A tyrosine on a strand of the target lies beneath the two helices of the starting binder, offering both an aromatic ring to pack against and a hydroxyl for hydrogen bonding. The target is a DUF695 domain-containing protein from Acinetobacter, or possibly one domain of it, and the binder is a 90-residue minibinder.

Target sequence: MDDKKIYQLLQAWFPELESLKIPKKKTRRDFDTFYYWLSPQDITEPTTEDDLQEYKYRGYFLSIDRDQHFDNGIEVCALFQDLNVDVDVIQNRIELRTAPLFEHYEKYKDLIGNFYALRSHVYDIVLEEIYNEVRKHGYRMLLIYASEQIWMAVPDQPKKIAQFIKLFRKQFIGSRPSIEYYERFKPFNLSSFLSDDD

Starting binder: MIKLKLTEGEVELSKDMTYSEVFDKVKDVLKELGFPHNEINPIVEATYDMLEEYRKGKKSSKRIVEFPDHSILLILEGGFLIIKSLRAEN

Folding the sequences together gives this model.
């Protein structure tokens, strides 16, 4: 098995990664090594051009905190920065769509709280808003399932996406990360869910 | 008025499936049933653990996958996975 190939594909896909050294052979099949090779550093806020360049080298490999839905990675996404996307608009739309769910949950949690699935619905809203923005720019979204759930914007190149997924599924030893191409089957219907008076 | 809806799905599994094959097959059923994306991985992980027990001779098993505000029941009978969820109708 050629364990460099997944890294070489990413460097060809994202030229800003070409300056990164491919991990040493003994760690190439470790998912944490792959994740940290690709993800942004612990720079909460890039403040210089050098800081922004480091984000680009770390790629578009970002995570969503299940319990803090506005910590979803869009503010540090190099793609959105390069395209001058107004990320505050996206975060505001997420807030507007999720706030009624939190309010409705608080109203009914003593009756149906164990059946409400609040965080699951909130999570899907976040993913949908990210996907909608990514798609506008000719990109598609991949979801990676590991200890965290990670989204990744990739160019809309179906053959390379299929190749990447194939390499990903056989690359890692000792952990079982999974990957899928994001598709939203069923849009969440907020008004039917919240309809008390109607 | 708030209504509770029972959603049920069925997945046939074989003992020789890899983790990726289990993930794909279970994910496809969960997506058809309208399950949120954050629920896929915990369900698949539990399913794979149940499949390992089935490989070792355990013919039936049950597990509850717990989330902070709901739960999902998994039943594996002779390689036949049943997924049950009771939650507020959306």
């Amino acid at each position: 098995m050629d364990d460099k190939k997944i890294y070489q594909l990413l460097q060809a896909w994202f030229p800003e990664l070409e300056s990164l050294k491919i991990p040493k052979k003994k760690t190439r099949r470790d998912f944490d090594t792959f994740y940290y090779w690709l993800s942004p550093q612990d720079i909460t806020e890039p403040t210089t051009e050098d800081d922004l360049q480091e984000y680009k080298y770390r790629g578009y490999f970002l995570s969503i905190d299940r319990d803090q839905h506005f910590d979803n990675g869009i503010e540090v996404c190099a793609l959105f920065q390069d395209l001058n996307v107004d990320v505050d608009v996206i975060q505001n739309r997420i807030e507007l769509r999720t706030a009624p769910l939190f309010e409705h949950y608080e109203k009914y949690k003593d009756l149906i709280g164990n059946f409400y699935a609040l965080r699951s619905h909130v999570y899907d809203i976040v993913l949908e808003e990210i996907y909608n923005e990514v798609r506008k720019h000719g990109y598609r979204m991949l979801l990676i399932y590991a200890s965290e759930q990670i989204w990744m914007a990739v160019p809309d190149q179906p053959k390379k996406i299929a190749q990447f997924i194939k390499l990903f599924r056989k690359q890692f030893i000792g952990s079982r990360p999974s990957i899928e191409y994001y598709e939203r089957f069923k849009p969440f219907n907020l008004s039917s869910f919240l309809s008390d008076d109607d | 008025m708030i209504k509770l809806k029972l959603t049920e799905g069925e997945v046939e599994l074989s003992k020789d499936m890899t983790y990726s094959e289990v993930f794909d097959k279970v994910k496809d059923v969960l997506k058809e049933l309208g399950f949120p994306h954050n629920e896929i991985n915990p369900i698949v992980e539990a399913t794979y653990d149940m499949l390992e027990e089935y490989r070792k001779g355990k013919k039936s098993s049950k597990r509850i996958v717990e989330f902070p505000d709901h739960s999902i029941l998994l039943i594996l009978e002779g390689g036949f996975l049943i997924i049950k969820s009771l939650r507020a109708e959306n």

Every structure and effect here comes from comparing predicted complexes, and none is measured. Each round mutates the working design, the best binder so far, and is judged against it.

That tyrosine is Tyr145, and the binder's Phe23 and Asn41 rest on it. Nearby, the binder's second helix meets the target helix carrying Ser120 and Asp124, while its strands and loops approach the target's Phe115.

In round 1, the predicted outcome of Asp69→Glu is a loss. In a binder loop, Asp69 hydrogen bonds to the target backbone at Phe115, Tyr116, Leu118 and Arg119. Glutamate gains a salt bridge to the target's Arg119 but keeps only the Phe115 bond. The extra methylene probably spoils a close fit to the backbone, and the mutation is dropped.

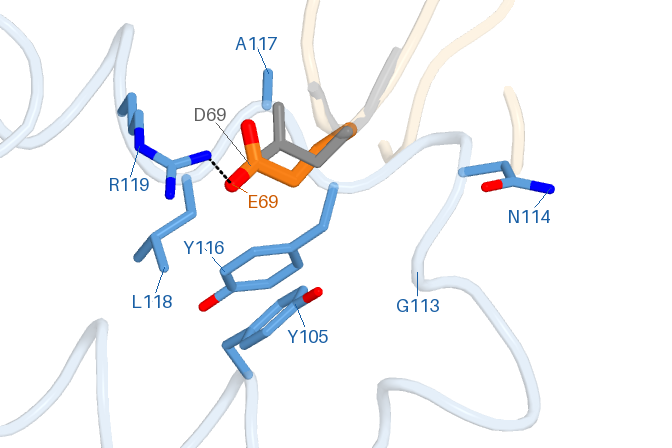
Asp69→Glu near the target's Tyr116, Leu118 and Arg119, with the old side chain gray, the new one orange and target residues blue. Only one of the repeated predictions is pictured each time, with dashes for its possible hydrogen bonds; only those that persist from model to model count as bonds in the text.

In round 2, the binder bearing Thr7→Pro + Asp69→Glu is predicted to engage the target more tightly than the working design does. Loop residue Thr7 has no stable contact, whereas proline's nonpolar ring lies against the target's Phe115 and Phe193. The binder shifts: Glu69 now meets the target's Asn114, and the binder's first strand pairs with the target backbone at Ser195. Since Glu69 alone is a loss, proline appears to make the difference. Both mutations are carried forward.

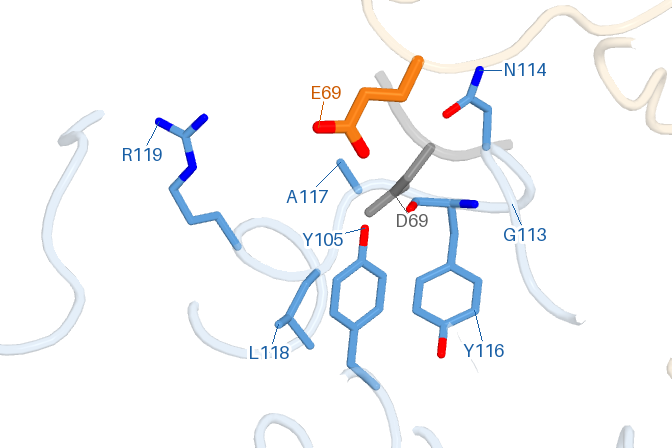
Asp69→Glu with the target's Asn114, Tyr116 and Arg119.

In round 3, Asn38→Leu is computed to be beneficial for binding. Near the start of the binder's second helix, Asn38 hydrogen bonds to the target's Ser120 and, through its backbone, to Gln149. Leucine gives up these bonds and packs against Ser120, Tyr123 and Gln149. This spot seems to reward nonpolar surface over hydrogen bonds that water could equally supply. Leu38 is kept.

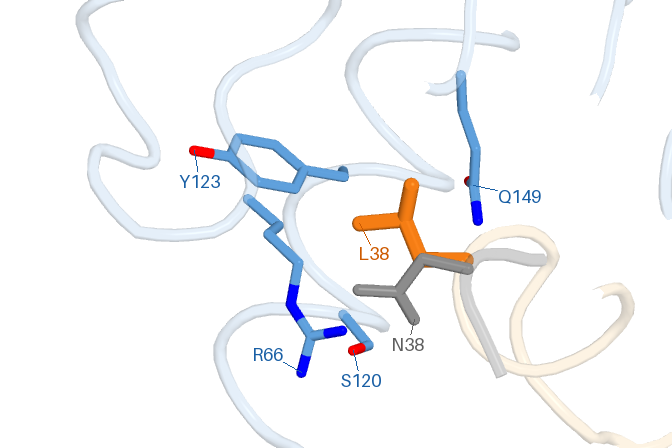
Asn38→Leu among the target's Ser120, Tyr123 and Gln149.

In round 4, introducing Leu6→Met + Tyr19→Ala + His70→Phe sharply decreases predicted affinity. Beforehand, the binder's Leu6 touches the target's Phe115, Tyr19 lies against Arg176, and His70 hydrogen bonds to the backbone at Asn114 and Phe115. Phenylalanine cannot make a side-chain hydrogen bond, and alanine has little reach. However, the mutant cannot be placed reliably on the target, so the cause stays unknown. All three are discarded.

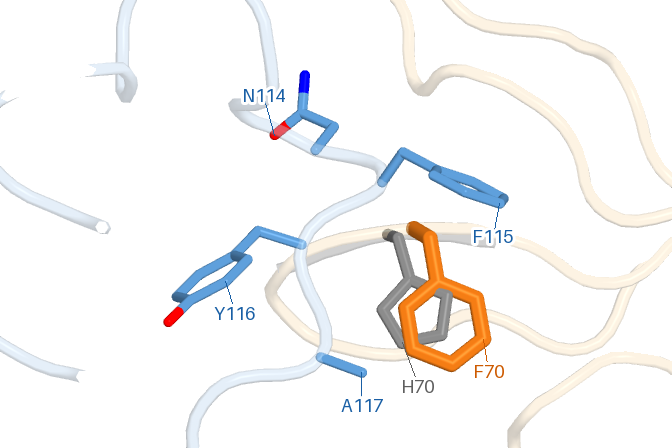
His70→Phe beside the target's Asn114, Phe115 and Ala117.

In round 5, modelling His37→Tyr suggests poorer binding. From the binder's second helix, His37 hydrogen bonds to the target's Asp124 through both backbone and side chain. Tyrosine keeps the backbone bond and the packing against the target's Leu127, Leu143, Tyr182 and Phe185, and even adds Tyr145. It loses the side-chain bond, which apparently matters more than the added packing. Histidine stays.

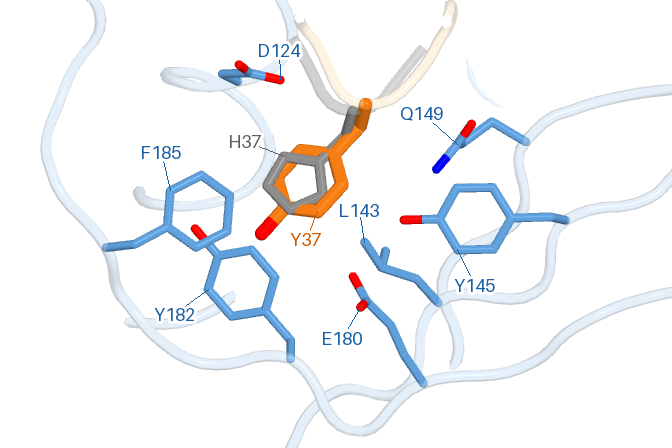
His37→Tyr with the target's Asp124, Leu143, Tyr145 and Phe185.

In round 6, introducing Leu38→Ser + Glu39→Leu + Asn41→Asp into the second helix is expected to lower binding greatly. Ser38 hydrogen bonds to the target's Ser120 but abandons leucine's packing. Position 39 only grazes the target either way. Asp41 still touches the target's Tyr145, now with a charge, while the binder's Ile40 loses that contact. Round 3 makes the loss of leucine a plausible cause, though it is not isolated here. None is kept.

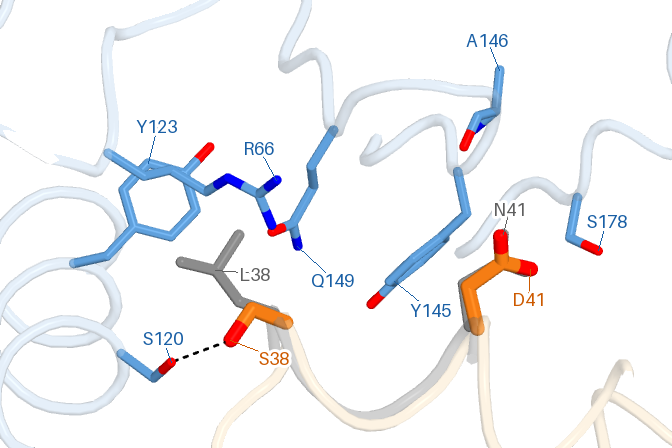
Leu38→Ser + Asn41→Asp facing the target's Ser120, Tyr123 and Tyr145.

In round 7, the computed outcome of Ile2→Phe + Ala88→Ile is a loss. On the binder's first strand, Ile2 touches the target's Tyr108, Leu194 and Asp196, whereas phenylalanine touches Leu111 and Asp196. Loop residue 88 loses its contact with the target's Asn114. Backbone hydrogen bonds from the binder's Met1 and His70 also disappear, so the added bulk may disturb neighboring segments. The pair is dropped.

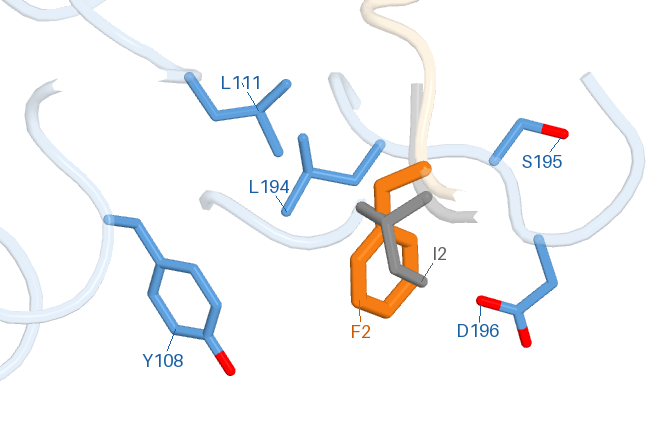
Ile2→Phe near the target's Tyr108, Leu111, Leu194 and Asp196.

In round 8, the binder bearing Lys58→Asn is predicted to engage the target about as tightly as the working design does. Neither side chain makes a lasting contact from this loop, which probably explains why removing the charge matters so little. Lysine remains.

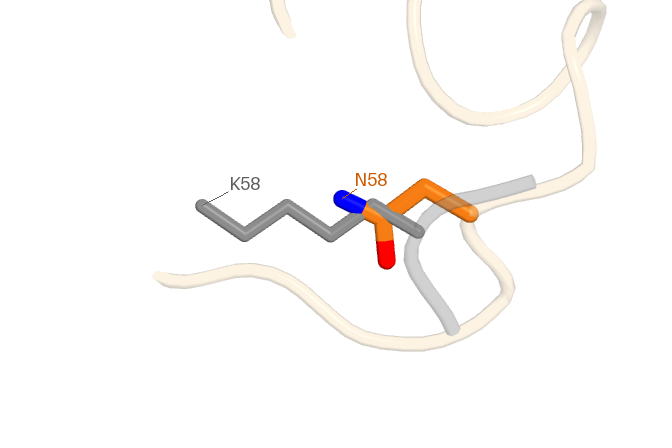
Lys58→Asn, with no target residue close enough to draw.

In round 9, Leu6→Phe + Leu33→Ala is predicted to be detrimental. Phe6 meets the target's Phe115 just as leucine does, and Ala33, on the first helix, loses a faint contact with Phe193. Elsewhere, the binder's Pro7 leaves Phe115 and its Ile40 leaves Tyr145. Swapping these leucines may alter the binder's own packing and so displace other contacts. Both leucines stay.

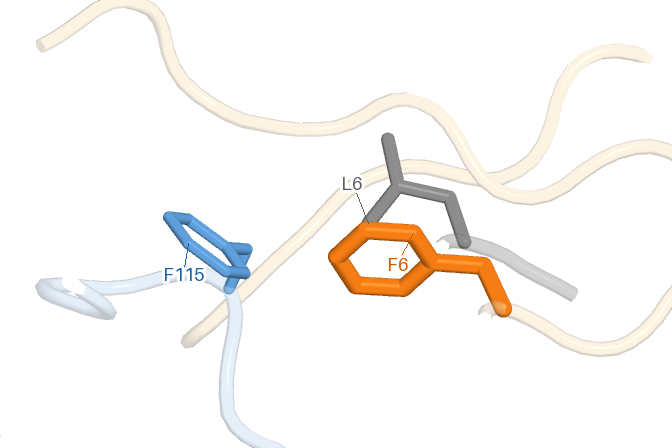
Leu6→Phe beside the target's Phe115.

In round 10, introducing Tyr19→Asn + His37→Thr + Ala88→Val increases predicted affinity. Thr37 sheds much of histidine's packing but keeps both hydrogen bonds to the target's Asp124, adds a backbone bond to Gln149 and touches Tyr145. Asn19 only brushes the target's Arg176, and Val88 loses the contact with Asn114. Meanwhile, the binder's Glu45 gains a salt bridge to Arg176, and its Tyr48 bonds to Ser178. Smaller side chains may let the helices settle better, but no single mutation can be credited. All three join the working design.

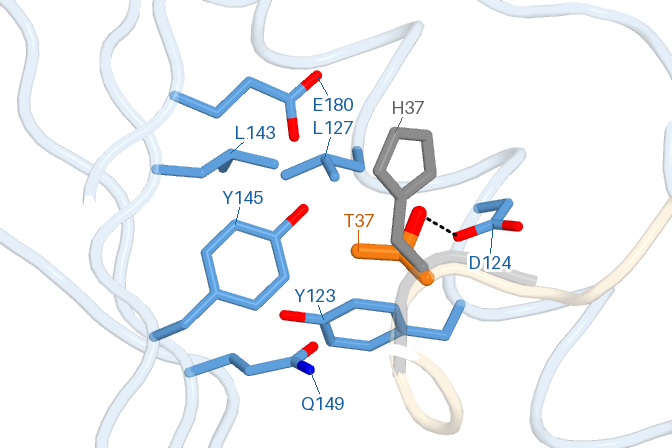
His37→Thr with the target's Asp124, Tyr145 and Gln149.

In round 11, modelling Met1→Phe + Glu45→Leu suggests far poorer binding. The backbone of the binder's Met1 hydrogen bonds to the target's Asp196, Asp197 and Asp198, while Glu45 pairs with Arg176. Leucine cannot form that salt bridge, and a rigid ring might unsettle the binder's terminus. No trustworthy complex emerges to distinguish these possibilities, and both mutations are rejected.

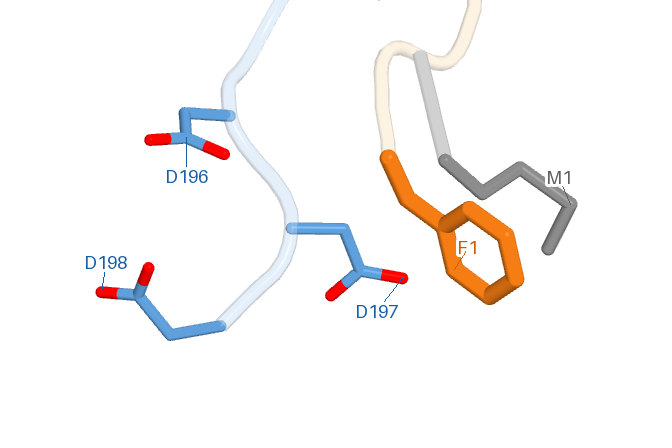
Met1→Phe near the target's Asp196, Asp197 and Asp198.

In round 12, introducing Lys31→Arg + Asn41→Gly + Tyr48→His is expected to raise binding. On the first helix, Arg31 retains lysine's salt bridge to the target's Glu180, and adds a hydrogen bond to Tyr145 and packing against Phe185. A broad guanidinium group is well suited to serving several partners. Gly41 gives up a bond to the target's Ala146 and most contact with Tyr145, while His48 stays against Arg176 but loses the Ser178 bond. The binder's Lys27 also gains a salt bridge to Glu180. Arginine is an appealing explanation, though untested alone, and all three are carried forward.

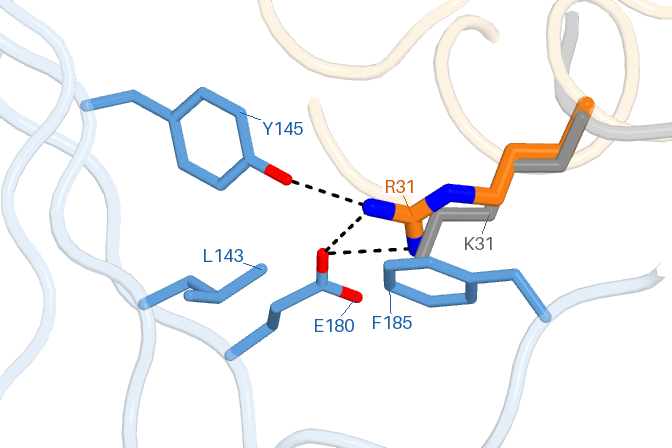
Lys31→Arg with the target's Tyr145, Glu180 and Phe185.

In round 13, the predicted outcome of Leu4→Ile + Arg31→Lys + Thr37→Arg is a loss. On the first strand, Ile4 keeps the target's Leu111 and Ile112 but loses Phe193 and Leu194. Lys31 trades Glu180 for Glu183 and loses the Tyr145 bond. Arg37 forms a salt bridge with the target's Asp124 and packs widely, yet the binder's Asp24 and Glu45 lose their salt bridges to Arg169 and Arg176. Local gains may thus come at the cost of the overall fit. The set is discarded.

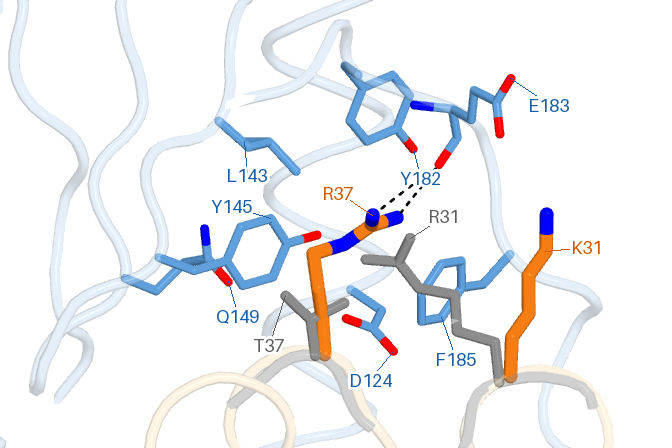
Thr37→Arg + Arg31→Lys near the target's Asp124, Tyr145, Glu183 and Phe185.

In round 14, the binder bearing Ile2→Tyr is predicted to engage the target about as tightly as the working design does. Tyrosine keeps the contacts with the target's Leu194 and Asp196 but loses Leu111, and the binder's Leu4 exchanges Ile112 for Phe115. The ring appears to rearrange packing without improving it, so isoleucine stays.

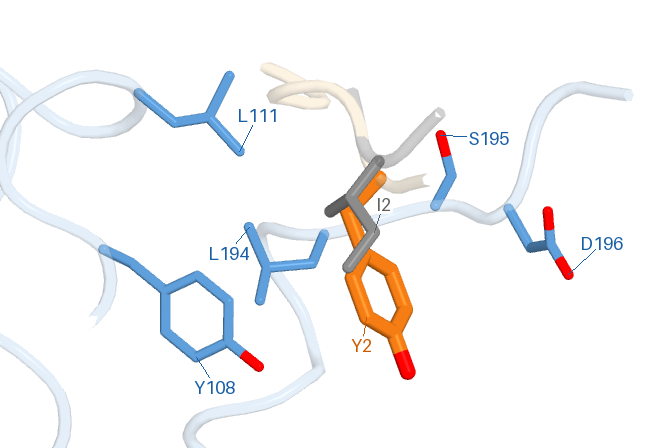
Ile2→Tyr with the target's Leu111, Leu194 and Asp196.

In round 15, His70→Asn is computed to be neutral. By now this binder strand residue only skims the target's Ala117, and asparagine touches Phe115 instead. Exchanging one peripheral polar residue for another seems to matter little. Histidine is retained.

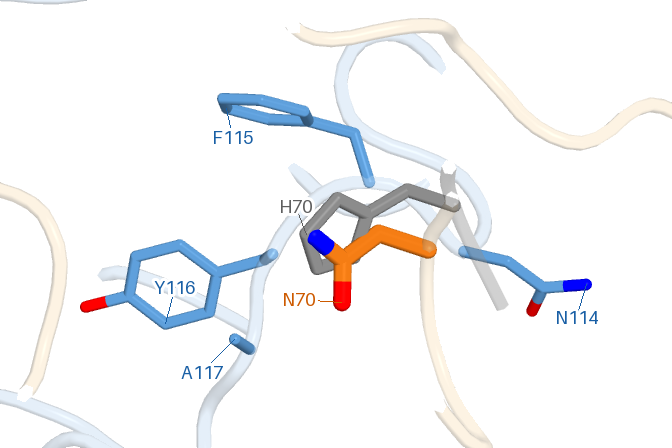
His70→Asn near the target's Phe115 and Ala117.

In round 16, introducing Ile2→Tyr + Phe23→Leu + Leu33→Ala greatly decreases predicted affinity. Tyr2 touches the target's Leu111 and Leu194 but not Asp196, and Ala33 again loses the faint Phe193 contact. From the first helix, Phe23 spans the target's Tyr145, Ser178 and Glu180, whereas leucine holds none of them. Tyr2 alone is neutral, so suspicion falls on the missing ring at position 23, although Ala33 may contribute. None is kept.

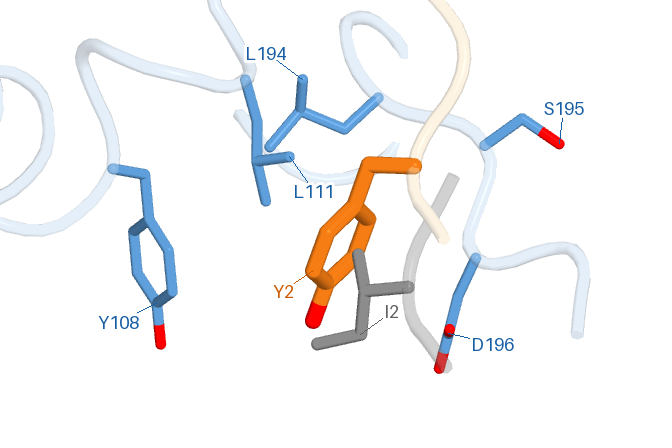
Ile2→Tyr beside the target's Tyr108, Leu111 and Leu194.

The best design overall is the one from round 12, carrying Thr7→Pro + Tyr19→Asn + Lys31→Arg + His37→Thr + Asn38→Leu + Asn41→Gly + Tyr48→His + Asp69→Glu + Ala88→Val. It is predicted to bind far better than the starting binder, with a confidently modelled interface.

Final binder: MIKLKLPEGEVELSKDMTNSEVFDKVKDVLRELGFPTLEIGPIVEATHDMLEEYRKGKKSSKRIVEFPEHSILLILEGGFLIIKSLRVEN

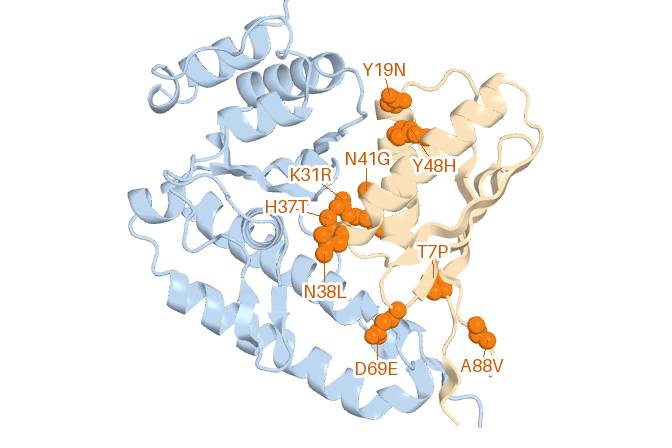
The whole final complex, with the target pale blue, the binder pale orange and side chains that differ from the start as orange spheres.

The predictions favor a binder that surrounds the target's Tyr145, with an aromatic ring at binder position 23 and an arginine at 31 that also reaches Glu180. At 37 they favor a compact hydrogen-bonding side chain for the target's Asp124, and at 38 a leucine against Ser120 and Tyr123. Acidic binder residues at 24, 45 and 49 complement the target's Arg169 and Arg176. The binder's first strand pairs with the target backbone from Phe193 to Asp197, supported by aliphatic residues at 2 and 4 and a proline at 7.

They argue against tyrosine or arginine at binder position 37, a small polar residue at 38, and losing the ring at 23, the charge at 45 or the leucines at 6 and 33. Most of these warnings come from combined mutations and are correspondingly tentative. Positions 58 and 70 tolerate asparagine, and an aromatic ring at 2 brings no predicted gain.